The target is a polymerase nucleotidyl transferase domain-containing protein from Actinomycetes.

Target sequence: MTTAAFPTSLHRTVLEVVLTELRADPDVRGVLLSGSLARGTGRPDSDLDVLVVTALDPVRRAPWRSRRRPLPVDLVPRTAEQWRSCFAPHRVGDESWGYAFLDGVPLHDPDGAVAELIADAAAIHAGYRTPAPVKAHYAELWTHVVPKMQAVRQRGDPVETGWAAAVMTNELLRTLWAANDLPNPSLDLGTCQRHLDDLKAPAGATDLMRAVLRAAPRDALRLQLELVADVLPLLAARDAAPPPPGAKGGAYR

Starting nanobody, numbered sequentially along the chain: EVQLVESGGGVVQPGGSLRLSCAASGFTRPSPVMYWYRQAAGIERELIAYIKRDGTTFYVDSVKGRFTISRDNSENTMYLQMNSLRAEDTGLYYCARRPGGEGGIVVPRERWKHWGQGTLVTVSS

Predicted starting complex, target first:
Amino acid sequence: MTTAAFPTSLHRTVLEVVLTELRADPDVRGVLLSGSLARGTGRPDSDLDVLVVTALDPVRRAPWRSRRRPLPVDLVPRTAEQWRSCFAPHRVGDESWGYAFLDGVPLHDPDGAVAELIADAAAIHAGYRTPAPVKAHYAELWTHVVPKMQAVRQRGDPVETGWAAAVMTNELLRTLWAANDLPNPSLDLGTCQRHLDDLKAPAGATDLMRAVLRAAPRDALRLQLELVADVLPLLAARDAAPPPPGAKGGAYR
Amino acid sequence: EVQLVESGGGVVQPGGSLRLSCAASGFTRPSPVMYWYRQAAGIERELIAYIKRDGTTFYVDSVKGRFTISRDNSENTMYLQMNSLRAEDTGLYYCARRPGGEGGIVVPRERWKHWGQGTLVTVSS
């Protein structure tokens, strides 16, 4: 059996050591590989991102201190209930850890806790509706930001334009997911890029956002302003058509 | 050695019923969660329902009340009873299982989901 998942043999060796340690810990109910390695996009300089499902609430100050290792290992321990509470963002700027579970690779799951959390993330995301105050926040944001960014574009200063394009990329991604009634995947760029096809509105949003991510700042700013104009009506349309498949309204009780 | 086989698809009139089956083999334990997905032409597969080992179920809104998922853990088999079928239910239906903790940590990307081959459901005009 051949694997091509690891960027280097050191990544595989270090993960094997970490997994051996975690399997020996009676508090560990499950282990999930996440991040770029789980997505198959790891590089020789990638971290090992490992999510741990614990039986007991971990002490956040001390118990998961990094050991010295040949490469960085990011261990994130939480109970099943704590993980589940991270799957449905409620406030502006909150991101969903559900994407890490949906994209993740279970490494240790003797009692099915990881499999059940993956299913819970799928259900919570499928029933997710962006809270009205979050949509209102983004609608209000752009009333102030659009005129400022139009002025930046008109002036054409390279430093202002570079700064503006970077700021607008983050806010536009958050706005797009909010408008589509989808949990925010902004934990990292790799997660955002993997899930861009989930954006079904406005028409062409996915292609435009891919173009923004590849464009030089001046072109990015132009495309961003076009996309904002198209997404703004969706932020007010509470009863308008929901996002396309997989994002239909929440479960009854 | 690991296999998921869907069956029970066919052609049915609007308002009709079908019962799909998914037989799982090559697993040493009952799957913690088993899923049904649907794929209409030109669209990505979409989750429609799942059932946990303890019988807990989930349905997306478009099928809730019309579809019923069940499983037989002793046979590692899952069923989807589809009633009140509509034209928009036409598509390939896949069962799926997420692997977890079965092998070493060497995990090729193509192996972290198990899919069946699909069974076609056509709800005609």

All structures and binding changes here come from a model's prediction of each variant's interface, not from measurement.

The first mutant swaps I to W at position 105, in the binder's CDR3, and underperforms the start by a wide margin in silico. I105 rests against target helix residues L15, E16 and L19, whereas the tryptophan version cannot be placed reliably. The indole is probably too bulky for this patch. The start remains the template, the design on which the next swap is made.

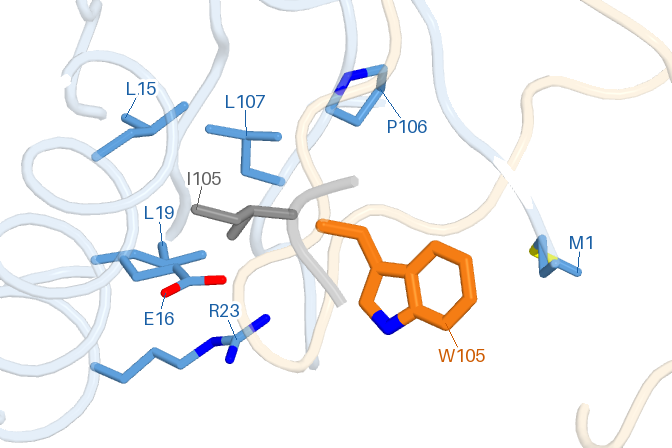
I to W at position 105, overlaid on the template's pose, with the old side chain gray, the new one orange and target residues including L15, E16 and L19 blue. Only one of the repeated predictions is pictured each time, with dashes for its possible hydrogen bonds; the text counts only contacts that most of the models share.

With Y to F at position 50, in CDR2, the modelled interaction gets much stronger. Y50 lies against target A119 and A123 and hydrogen-bonds to the A119 backbone. F50 keeps the packing without that bond, and binder R29 also loses its hydrogen bond to the backbone of target P110. These alanines appear to suit a wholly nonpolar ring, perhaps because burying a hydroxyl costs more than its bond repays. This mutant becomes the template.

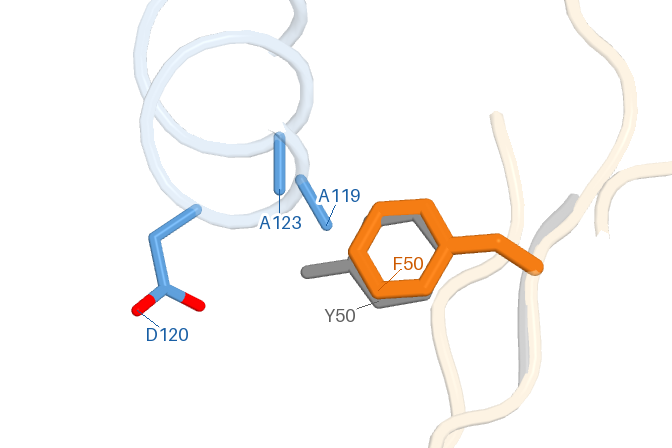
Y to F at position 50, beside target A119, D120 and A123.

Swapping I to K at position 105 greatly weakens the modelled interaction. In the template, isoleucine touches target F6 as well as L15, E16 and L19; with lysine, no dependable pose emerges. Although E16 offers an opposite charge, the largely hydrophobic patch likely disfavors a charged group.

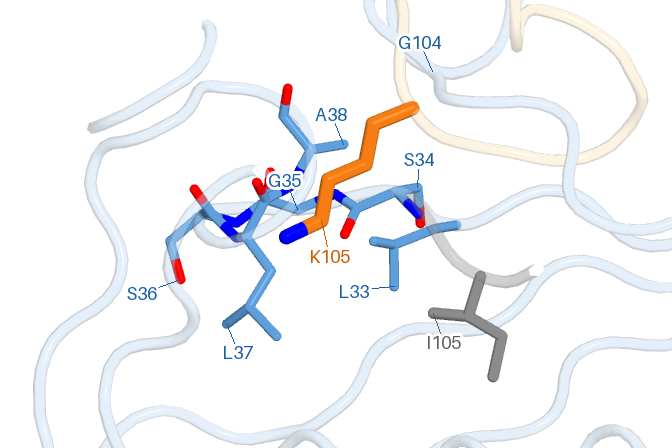
I to K at position 105, overlaid on the template's pose, with target L33, L37 and G104.

The CDR2 mutant with R to E at position 53 falls far below the template in silico. R53 hydrogen-bonds to the backbone of target D111, and the glutamate version has no convincing placement. A carboxylate cannot replace arginine as a donor and may also be repelled by D111.

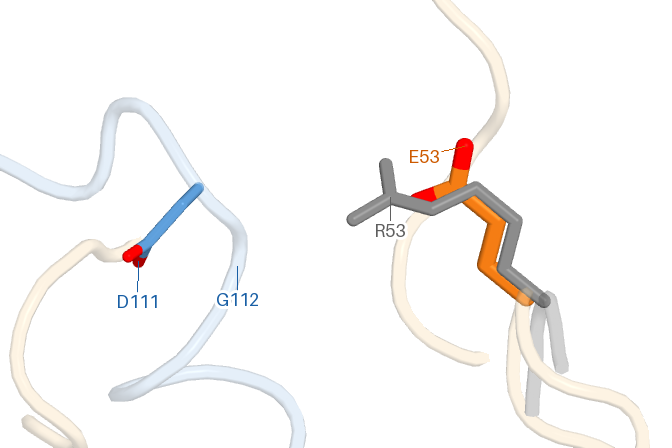
R to E at position 53, overlaid on the template's pose near target D111 and G112.

After G to A at position 103, in CDR3, the modelled interaction is weaker. Neither residue keeps steady contact with the target, yet the binder shifts, and its R29 regains the bond to target P110. The contacts do not explain the loss; the loop may need glycine's backbone freedom.

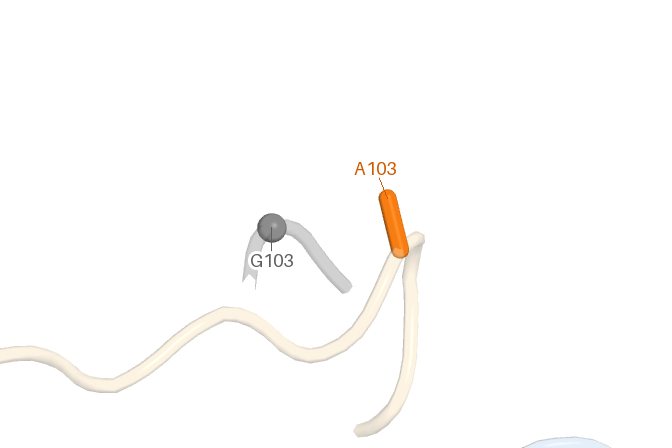
G to A at position 103, with the template superposed on the mutant's pose.

A nearby swap, G to S at position 100, also underperforms in silico. Glycine grazes target P106 and D109, while serine brushes only D109 in a shifted pose. Such faint contacts explain little, and an effect on loop shape is plausible.

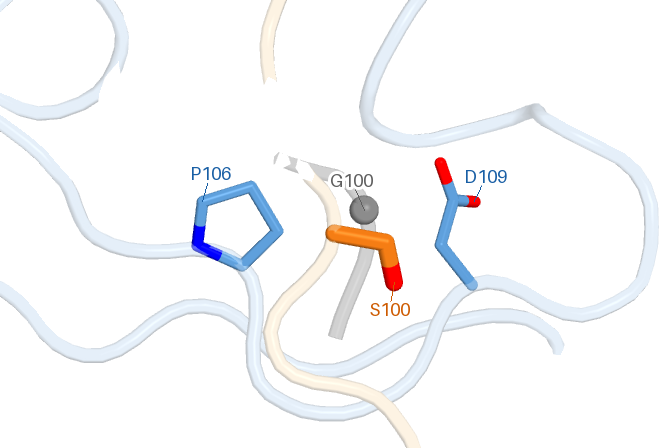
G to S at position 100, alongside target P106 and D109.

Changing F to G at position 58, in CDR2, leaves the modelled interaction far weaker. The ring sits against target A123, and without it the binder's placement is uncertain. It probably extends the nonpolar surface that binder F50 presents to the same helix.

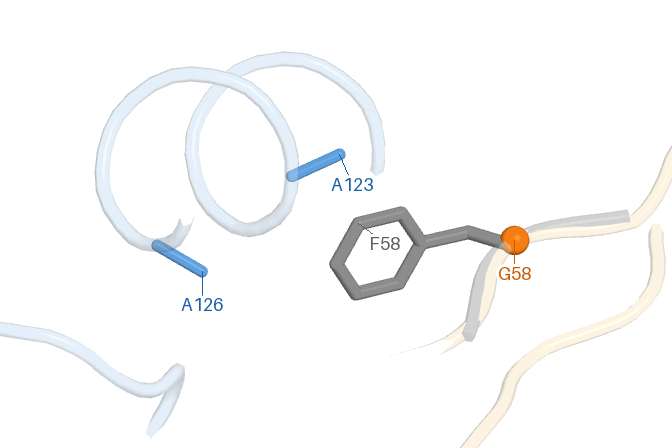
F to G at position 58, overlaid on the template's pose beside target A123 and A126.

The mutant carrying E to R at position 102, in CDR3, underperforms heavily in silico. Neither side chain has a lasting partner on the target, but the binder adopts a different pose. Direct contacts offer no explanation, though reversing the charge could alter the loop or its longer-range electrostatics.

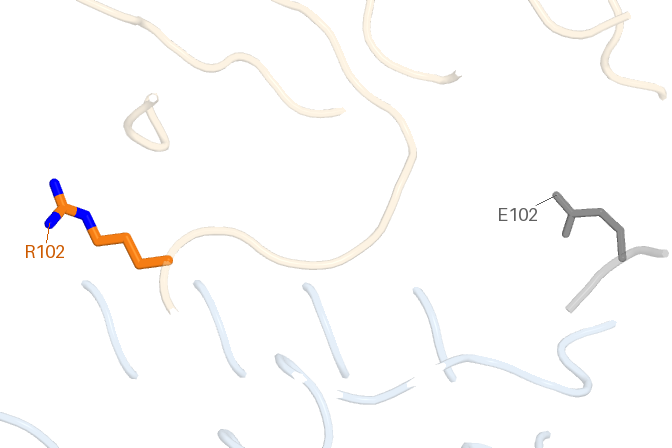
E to R at position 102, with the template superposed on the mutant's pose.

With K to Y at position 52, in CDR2, the modelled interaction weakens sharply. K52 lies along target E116 and forms a salt bridge with D120, while the tyrosine mutant finds no reliable pose. A rigid, neutral ring presumably cannot stand in for a flexible cation on this acidic stretch of helix.

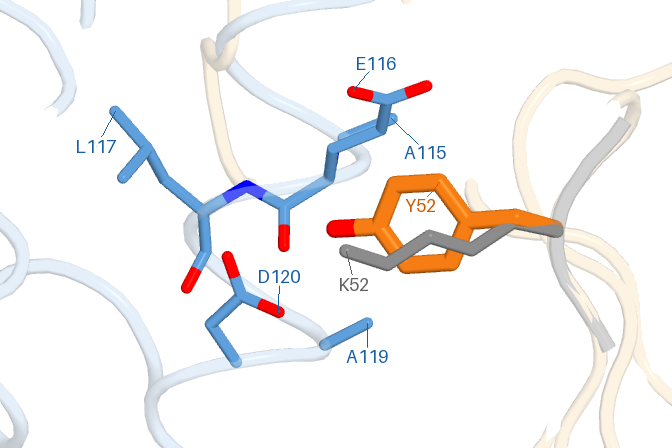
K to Y at position 52, overlaid on the template's pose near target E116, A119 and D120.

Swapping Y to A at position 35, in CDR1, gives a mutant that greatly underperforms in silico. Y35 leans on target A119, and the model cannot settle on a complex for the alanine version. A methyl group is likely too short to fill the ring's space.

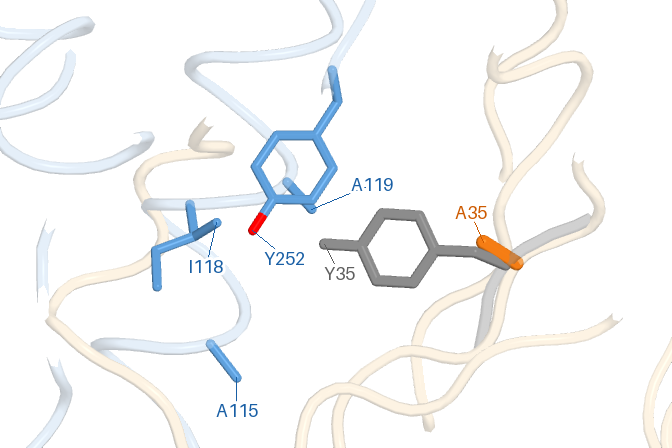
Y to A at position 35, overlaid on the template's pose with target A115, I118, A119 and Y252.

The CDR3 mutant with V to L at position 107 outperforms the template in silico. Valine touches only target A4. Leucine keeps that contact, reaches F6 and gains a backbone-to-backbone hydrogen bond with A4. The longer side chain seems to seat the loop against the target's N-terminal segment, letting the main chains pair. L107 joins F50 in the template.

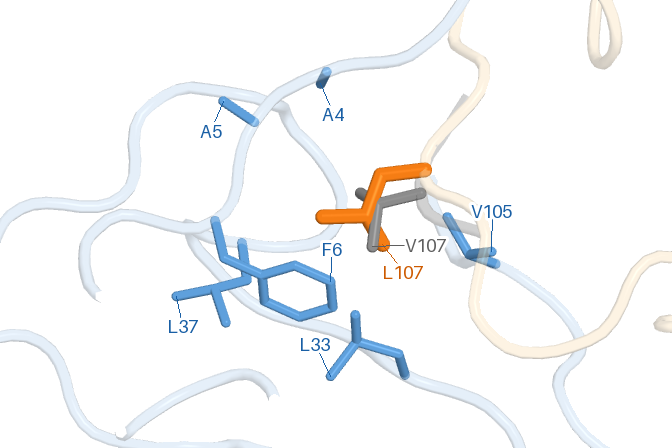
V to L at position 107, with target residues including A4, A5 and F6.

On this template, I to H at position 105 makes the modelled interaction much weaker. Isoleucine's contacts with target F6, L15, E16 and L19 give way to an uncertain pose. Taken with tryptophan and lysine, the polar imidazole suggests that this site prefers a compact aliphatic side chain.

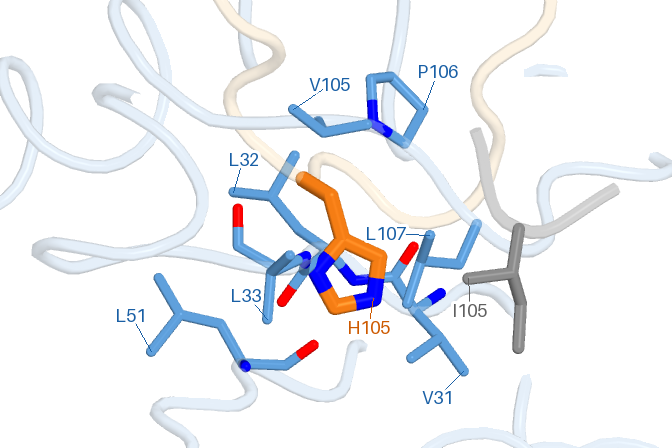
I to H at position 105, overlaid on the template's pose, with target L33, V105, P106 and L107.

A swap of Y to P at position 35 underperforms severely in silico. Tyrosine's contact with target A119 disappears, proline makes no consistent contact, and the binder sits differently. Proline may distort the backbone, but since alanine also fares poorly, loss of the ring is the simpler inference.

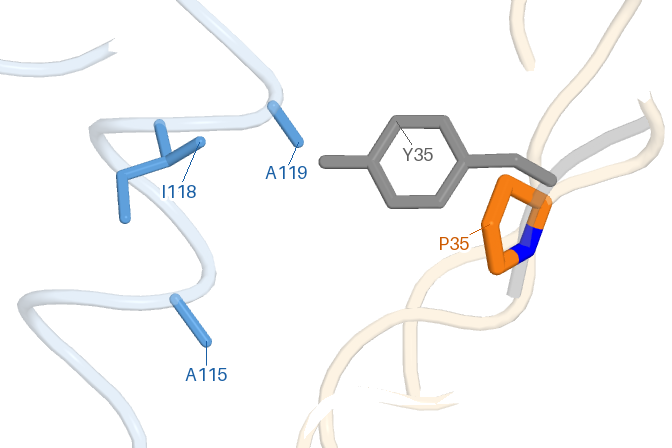
Y to P at position 35, with target A115, I118 and A119.

With R to L at position 53, the modelled interaction gets far weaker. Leucine's side chain cannot reproduce the hydrogen bond to the backbone of target D111, and no trustworthy pose results. Because a neutral residue suffers as glutamate does, repulsion alone is an unlikely cause; arginine's reach, donor groups or positive charge probably matter.

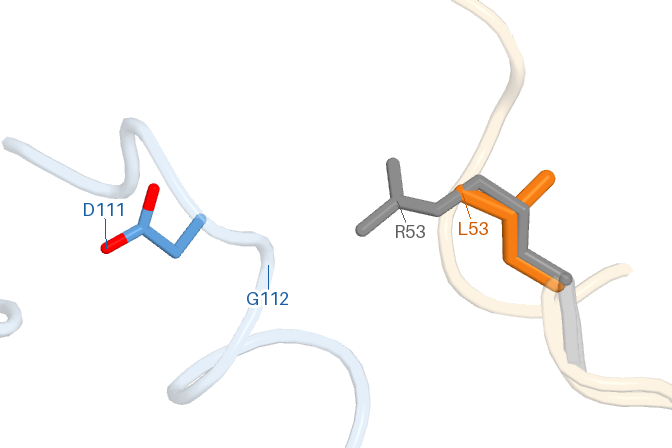
R to L at position 53, overlaid on the template's pose near target D111 and G112.

The best design overall combines Y to F at position 50 with V to L at position 107. It far outperforms the start in silico, and its interface is predicted with confidence.

Final sequence: EVQLVESGGGVVQPGGSLRLSCAASGFTRPSPVMYWYRQAAGIERELIAFIKRDGTTFYVDSVKGRFTISRDNSENTMYLQMNSLRAEDTGLYYCARRPGGEGGIVLPRERWKHWGQGTLVTVSS

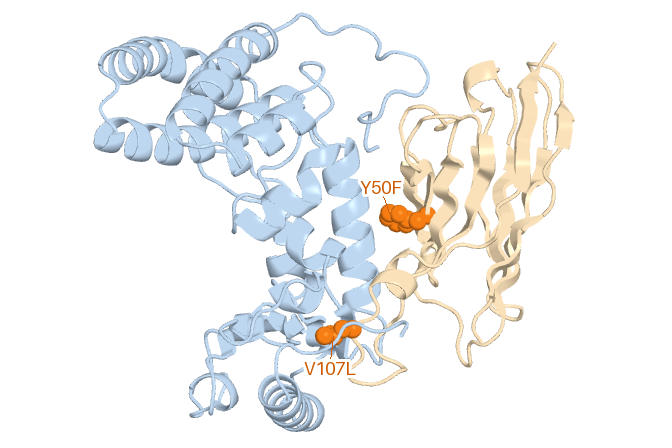
The whole final complex, with the target pale blue, the binder pale orange and its F50 and L107 side chains as orange spheres.

The predictions favor a binder that covers the target helix around A119 and A123 with aromatic rings: Y35, F58 and, at position 50, phenylalanine over tyrosine. Beside these, they favor long basic side chains, with K52 pairing with target D120 and R53 bonding to the backbone of D111. In CDR3 they favor aliphatic residues, I105 against target F6, L15 and L19, and L107 against A4 and F6. Binder P32, V33, D61, K64, R98, V106, P108 and W112 also touch the target in the final model, but their preferences are untested.

The computed results argue against removing the rings at binder positions 35 and 58, giving up the basic residues at 52 and 53, or putting bulky or polar groups at 105. They also favor keeping G100, E102 and G103, where the swaps tried weaken the modelled interaction even though these residues have little or no steady contact with the target.